The target is a CARD domain-containing protein from Oryzias melastigma.

Target sequence: FSAQNLREIRPKFIENVSDPTLKKLLLKLRQCEVITSNEEEKVRAPELKSERARILFDTVKNKGEKASSILMKSLQEEDEFCFDNLMLGIDQ

Starting nanobody, numbered sequentially along the chain: QVQLVESGGGLVQPGGSLRLSCAASGFISRRDFMSWVRQAPGEGFEWVSSISGGGYTFDGDSAKGRFTTSRDDAKNTLYLQMSNLQPEDTGVYYCATGRGFGDIDRFESWGQGTQVTVSS

Predicted structure:
């Protein structure tokens, strides 16, 4: 999943991902060793959900296409509705 | 039911290019992926790429840097543009649809395949 694809979906991900889904994504990405414990701590630190979503998304994006595909697969597994809406490419 | 028909395969020399097409007839949900899968002689299936209803691509290791996946919704057609082909790319290339991307076990509908042979 390319960096360009991530740039296109970024605003919708940050706005629409739920806090329970973010927590599940963090757990999966730690289990897959996509993110470190220090990176997880940085994602959890902000009080605002939108800031946590932004930091998680940008952390994974900076790790390359394989990491980004693991994020998207994890999102499909944990929140299929959110994933499907992102993959349509426009607000529904 | 959807029917899938691949075309554009053939014999090409190493370093060459091919464009595969997969014509779909019938309904494909916008939530489904269209995917390319290949099978080399005597080997299992290898996922090549998937594309979402919105046009977002996911690439397998074999596709990165050499293959481009696209779709034309007006023609209901999936494309694979292959470049810098090598003998290891030889095999039958299949078009498939389903809910998963990269998960061949989740692919529901399959075409008959088109042969790609890379040889001097």
């Amino acid at each position: 999943f390319s960096a360009q694809n991530l740039r296109e979906i970024r605003p919708k991900f940050i706005e629409n991902v739920s806090d329970p889904t973010l927590k599940k994504l963090l757990l999966k990405l730690r289990q897959c060793e996509v993110i470190t414990s220090n990176e997880e701590e940085k994602v959890r630190a902000p009080e605002l959900k939108s800031e946590r979503a932004r930091i998680l998304f940008d952390t994974v994006k900076n790790k390359g296409e394989k990491a980004s595909s693991i994020l998207m697969k994890s999102l499909q597994e944990e929140d299929e509705f959110c994933f499907d809406n992102l993959m349509l490419g426009i607000d529904q | 039911q959807v029917q899938l028909v691949e075309s554009g395969g053939g014999l090409v020399q190493p370093g060459g290019s091919l464009r595969l097409s997969c014509a779909a007839s019938g309904f494909i949900s916008r939530r489904d992926f269209m995917s390319w899968v290949r099978q080399a002689p005597g080997e299992g299936f290898e996922w090549v790429s998937s594309i979402s209803g919105g046009g977002y691509t996911f690439d397998g290791d074999s596709a990165k840097g050499r293959f481009t996946t696209s779709r034309d919704d007006a023609k209901n057609t999936l494309y694979l543009q292959m470049s810098n082909l090598q003998p290891e790319d030889t095999g039958v290339y299949y078009c498939a649809t389903g809910r998963g991307f990269g998960d061949i076990d989740r692919f529901e509908s399959w075409g008959q395949g088109t042969q790609v042979t890379v040889s001097s």

Every structure and outcome here is a computed prediction, untested by experiment.

Is a colleague right to think that the binder substitutions Tyr56→Glu and Phe58→Leu weaken binding relative to the starting design?

Prediction: Yes, greatly. In CDR2, Tyr56 originally lies against the target's Phe1, Asn5, Glu8, Ile9, Met87 and Gly89, and Phe58 against Phe1, Met72 and Met87. The variant has no reliable docked structure. A charge and a smaller side chain probably suit this largely greasy patch poorly.

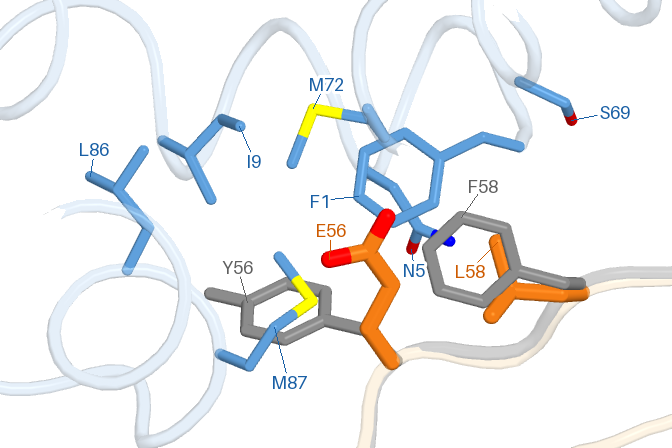
Tyr56→Glu and Phe58→Leu overlaid on the starting pose near Phe1, Ile9 and Met87, with old side chains gray, new ones orange and target residues blue. Dashes in these pictures mark polar contacts in a single prediction; the text goes by what most predictions agree on, which may be fewer bonds.

Do Arg31→Tyr and Phe101→Trp make a better, worse or equivalent binder?

Prediction: Worse. In CDR1, Tyr31 touches the target's Asp84 and Leu88 but forfeits arginine's salt bridge to Asp84. In CDR3, Phe101 nestles among the target's Met72, Lys73, Gln76 and Phe83; tryptophan stays there, but trades a backbone hydrogen bond to Lys73 for a bond to Gln76. Either substitution could be responsible.

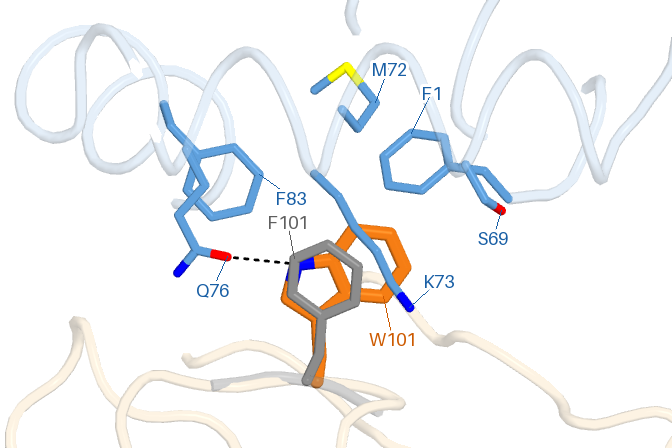
Phe101→Trp beside the target's Met72, Lys73, Gln76 and Phe83.

Does Phe101→Thr alone compromise binding?

Prediction: Yes, severely. No dependable complex emerges. Small, polar threonine presumably cannot fill the space that the ring occupies between the target's Met72 and Phe83.

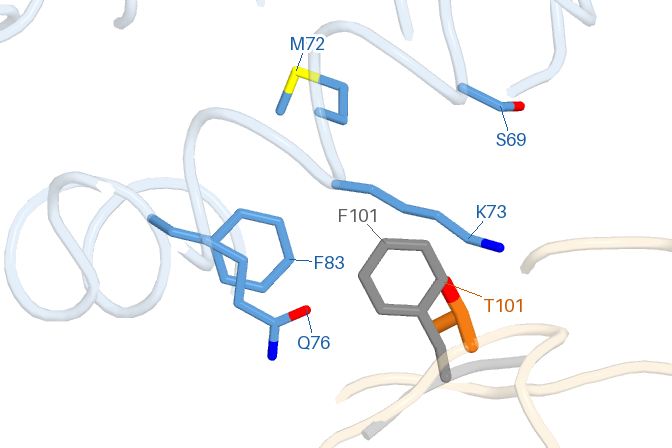
Phe101→Thr with the target's Met72, Lys73, Gln76 and Phe83.

What is the verdict on Ser52→Ala with Tyr56→Pro: tighter, looser or the same?

Prediction: Much looser. The binder's Ser52 hydrogen-bonds to the backbone of the target's Met87, which an alanine side chain cannot do. Proline removes Tyr56's broad ring and constrains the loop. With no credible placement for the variant, these explanations remain inferences.

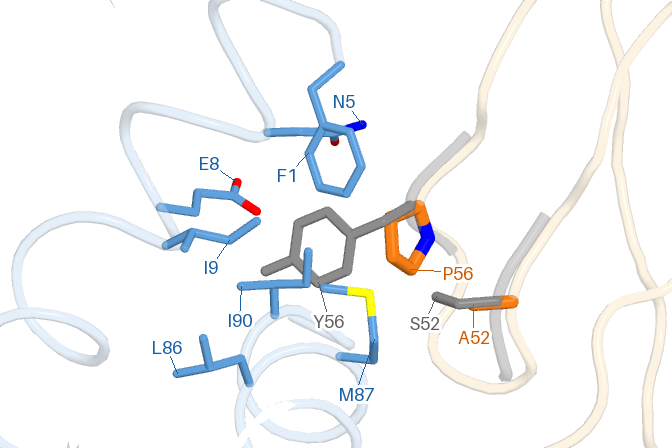
Ser52→Ala and Tyr56→Pro near the target's Asn5, Ile9 and Met87.

Is Thr57→Val likely to hurt the interaction?

Prediction: No, it stays about the same. Thr57 bonds to the target's Asn5 through its backbone, while the similarly shaped valine only grazes Phe1 and Asn5. That bond seems dispensable. The starting sequence remains the working design.

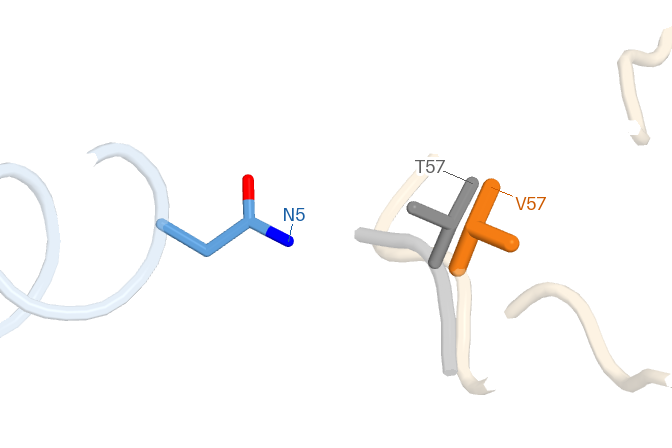
Thr57→Val next to the target's Asn5.

How do Phe101→Trp and Arg106→Leu affect complex formation?

Prediction: It is disfavoured. Leu106 brushes the target's Lys73, where arginine had no stable contact. Trp101 keeps the bond to Lys73 and reaches Ser69, but leaves Met72 and Gln76. In both tryptophan variants, the binder's Tyr56 loses the target's Phe1 and its Phe58 loses Met72, suggesting that the larger ring unsettles its neighbours.

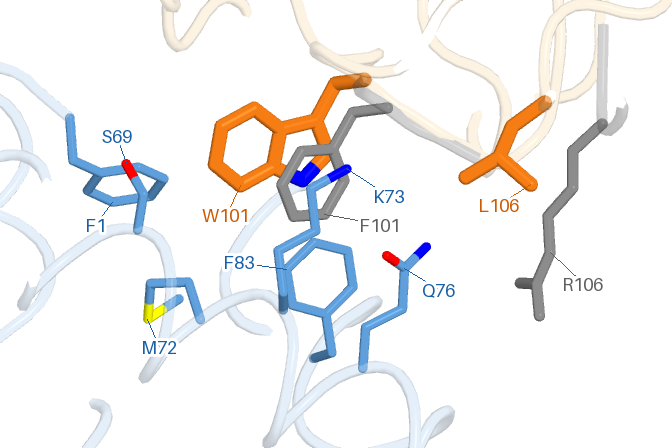
Phe101→Trp and Arg106→Leu, with the target's Ser69, Lys73 and Phe83.

Would you agree with a colleague who expects Gly100→Tyr to bind more poorly?

Prediction: No, it binds more strongly. Glycine makes no lasting contact, whereas tyrosine rests on the target's Gln76, and the binder's Phe58 now reaches the target's Phe83. The ring plausibly covers unused surface and steadies CDR3. Tyr100 joins the working design.

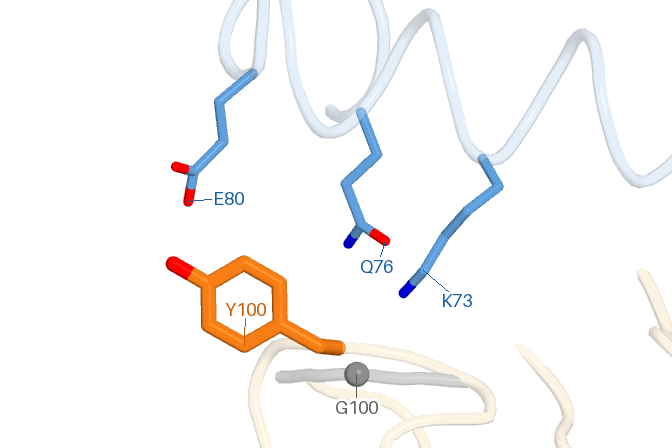
Gly100→Tyr near the target's Lys73, Gln76 and Glu80.

How would you rate Phe33→Ile with Tyr56→Arg: better, worse or equivalent?

Prediction: Far worse. In the working design, Phe33 of CDR1 meets the target's Phe83, while Tyr56 covers its patch and hydrogen-bonds to the target's Glu8. Arginine might in principle pair with Glu8, yet no convincing complex forms. Lost aromatic packing at either position is a likely cause.

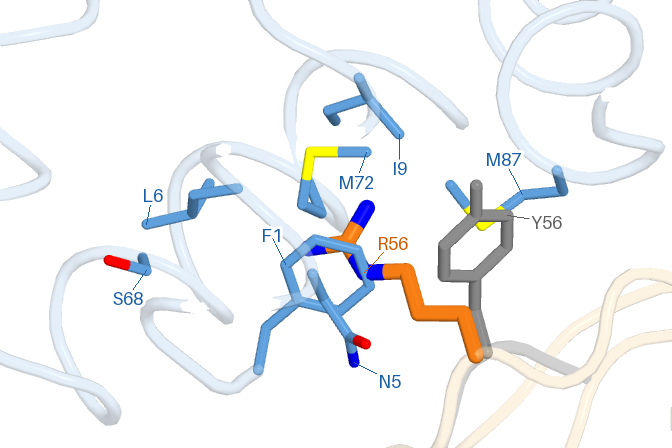
Tyr56→Arg overlaid on the working design's pose near the target's Phe1, Asn5, Ile9 and Met87.

Do Phe33→Leu and Phe58→Leu compromise binding?

Prediction: Yes, heavily. Leu33 no longer reaches the target's Phe83, and Leu58 keeps Phe1 but gives up Met72, Phe83 and Met87. The binder's Phe101 and Asp103 also lose their hydrogen bond and salt bridge to the target's Lys73. Hydrophobicity apparently is not enough without the rings' size and shape.

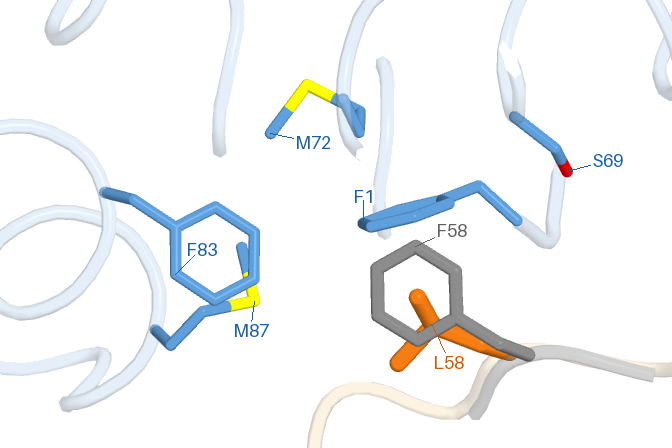
Phe58→Leu among the target's Phe1, Met72, Phe83 and Met87.

With Tyr100 in place, is binding tighter, looser or the same after Thr57→Val?

Prediction: About the same. Both side chains merely skim the target's Phe1 and Asn5, so the hydroxyl seems to matter little. The working design keeps threonine.

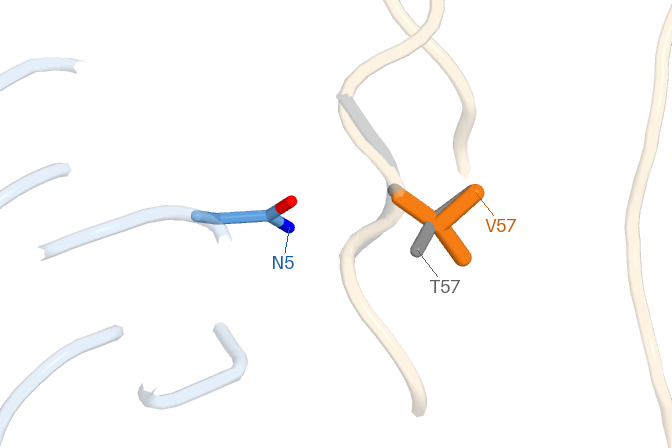
Thr57→Val beside the target's Asn5.

Could you say whether Gly54→Ser with Thr57→Val is likely to hurt?

Prediction: No, it should help. Gly54 makes a backbone hydrogen bond to the target's Met87; serine bonds to the backbones of both Met87 and Leu88. The binder's Ser52 lets go of Met87, but its Tyr100 gains packing and a hydrogen bond with the target's Glu80. Val57 remains marginal and was neutral alone, so serine probably drives the gain. Both are carried forward.

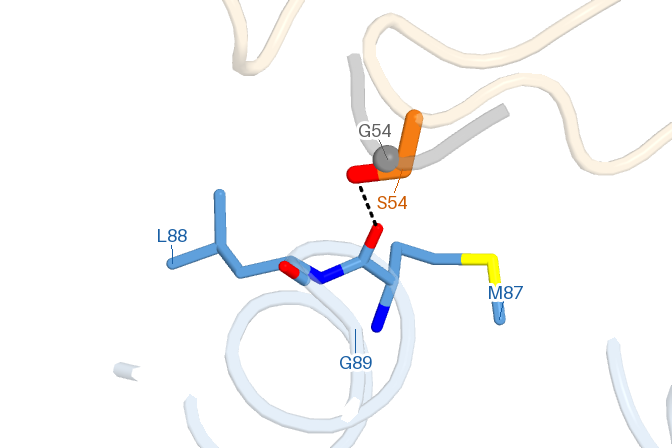
Gly54→Ser by the target's Met87, Leu88 and Gly89.

What do you expect of Gly53→Ser and Ser54→Met for complex formation?

Prediction: It is favoured. Ser53 lightly touches the target's Leu88, where glycine had no steady contact. Met54 exchanges serine's hydrogen bonds for packing against Leu88. Covering that leucine with a flexible nonpolar chain may be worth more than the bonds, although neither substitution is tested alone. Both enter the working design.

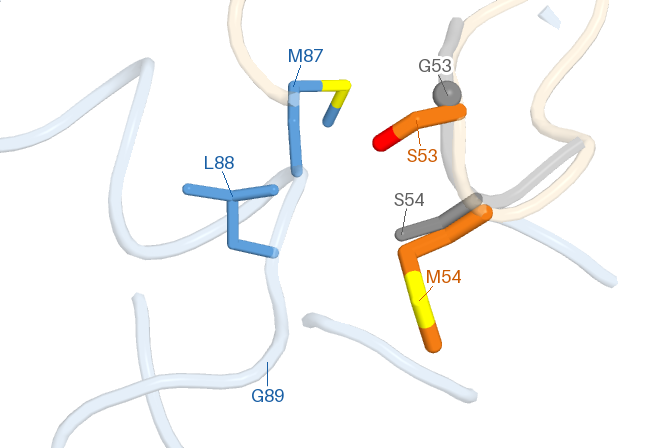
Gly53→Ser and Ser54→Met near the target's Met87, Leu88 and Gly89.

A colleague suspects that Met54→Gly with Gly102→Asp binds more poorly; is that so?

Prediction: Yes, by a wide margin. Gly54 and Ser52 regain their bonds to the target's Met87, but methionine's packing on Leu88 disappears. Asp102 forms a salt bridge with the target's Lys73, where glycine had no settled contact. Meanwhile, the binder's Tyr100 loses the target's Glu80, and its framework Asp61 loses a salt bridge to Lys66. The new bonds evidently fail to offset the losses.

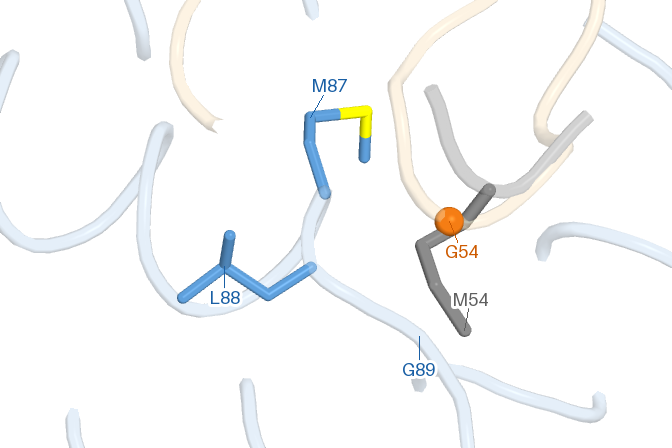
Met54→Gly beside the target's Met87, Leu88 and Gly89.

Is the Arg30→His variant a better, worse or equivalent binder?

Prediction: Roughly equivalent. Either CDR1 side chain only brushes the target's Leu88, which may explain the tolerance. The binder's Phe33 slips off the target's Met87 at no clear cost. Arg30 stays.

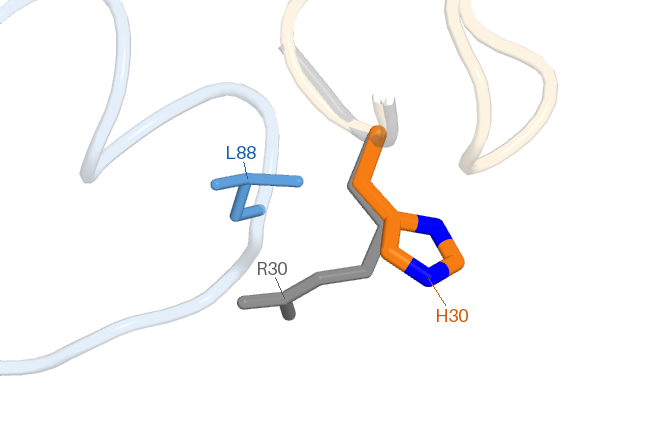
Arg30→His next to the target's Leu88.

Do Arg31→Asn and Phe58→Tyr compromise binding relative to the working design?

Prediction: Yes, drastically, leaving no trustworthy docked model. Asparagine cannot reproduce Arg31's salt bridge to the target's Asp84. Phe58 is by now surrounded by the target's Phe1, Ser69, Met72, Phe83 and Met87, where an added hydroxyl may be hard to accommodate. The two effects cannot be separated.

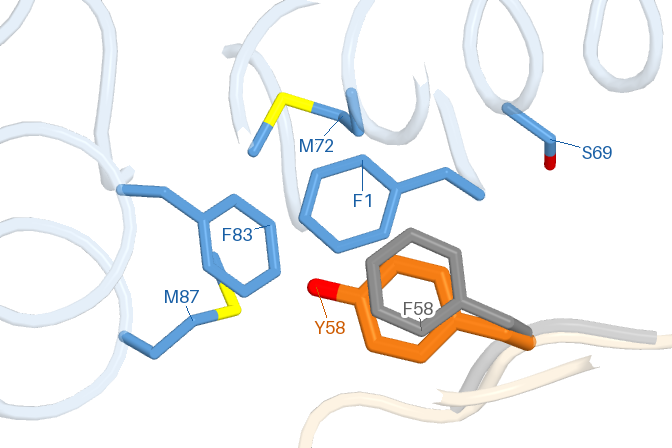
Phe58→Tyr overlaid on the working design's pose among the target's Phe1, Met72, Phe83 and Met87.

Your verdict on Phe58→Trp with Phe101→Ala: tighter, looser or the same?

Prediction: Far looser. Trp58 retains only the target's Phe1 and Met87, Ala101 loses all steady contact, and the binder's Tyr100 leaves the target's Glu80. The binder's Arg30 and Arg31 pick up the target's Ile90, and its Met54 picks up Gly89. This suggests a shift away from the hydrophobic centre.

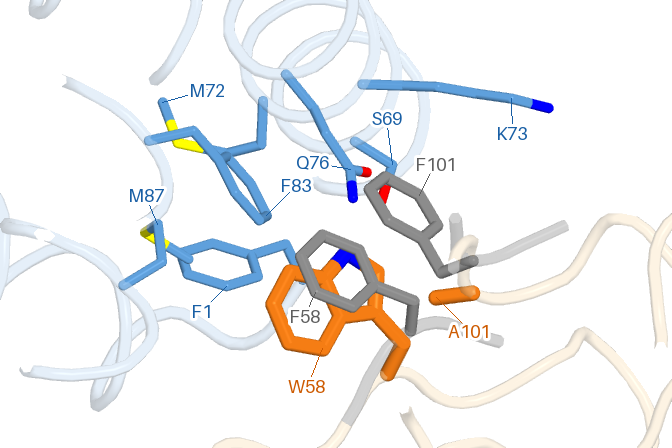
Phe58→Trp and Phe101→Ala with the target's Phe1, Met72, Phe83 and Met87.

Are Ser53→Thr and Phe58→Gln likely to hurt the interaction?

Prediction: Yes, badly. Thr53 drops serine's faint contact with the target's Leu88. Gln58 hydrogen-bonds to the target's Ser69 and Phe1 backbone but abandons Met72, Phe83 and Met87. The binder's Val57 gains a backbone bond to the target's Asn5, while its Asp61 and Asp103 lose their salt bridges. Polar bonds seem a poor replacement for the buried ring.

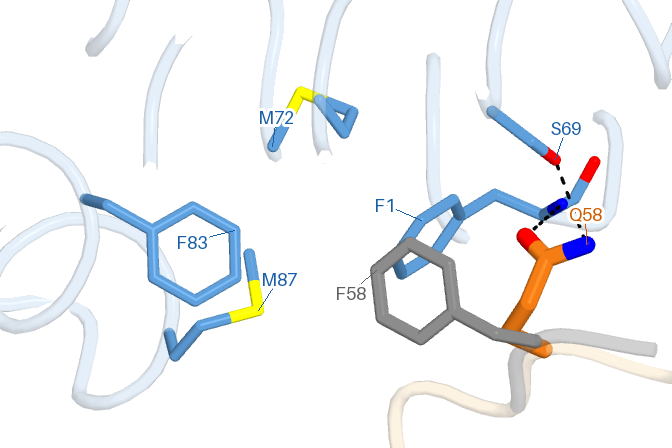
Phe58→Gln among the target's Phe1, Ser69, Met72, Phe83 and Met87.

The best design overall carries Gly53→Ser, Gly54→Met, Thr57→Val and Gly100→Tyr. Its interface is modelled with confidence, and it is predicted to bind far better than the start.

Final sequence: QVQLVESGGGLVQPGGSLRLSCAASGFISRRDFMSWVRQAPGEGFEWVSSISSMGYVFDGDSAKGRFTTSRDDAKNTLYLQMSNLQPEDTGVYYCATGRYFGDIDRFESWGQGTQVTVSS

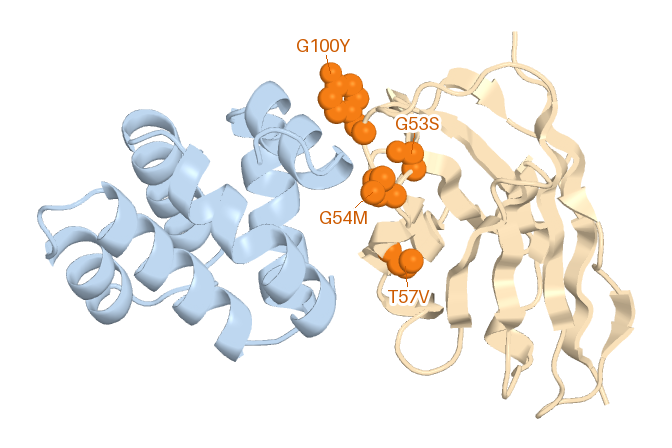
The final complex, with the target pale blue, the binder pale orange and side chains that differ from the start as orange spheres.

What, then, does this target want? The predictions favor aromatic rings over its largely helical, hydrophobic face: the binder's Phe33, Phe58 and Phe101 around the target's Met72, Phe83 and Met87, and the binder's Tyr56 across the target's Phe1, Asn5 and Ile9, bonding to Glu8. At the edges, they favor Tyr100 against the target's Gln76 and Glu80, and Met54, accompanied by Ser53, against its Leu88.

Complementary charges surround this core in the model. The binder's Arg31 pairs with the target's Asp84, Arg99 with Glu80 and Asp84, Asp61 with Lys66, and Asp103 with Lys73. Binder positions 30 and 57 tolerate the substitutions tried.

The predictions argue against shrinking the core rings, making them more polar, enlarging Phe58 or Phe101 to tryptophan, or removing Arg31's charge, though most of this evidence comes from paired substitutions. They favor keeping the hydrophobic packing intact over trading it for new hydrogen bonds or salt bridges.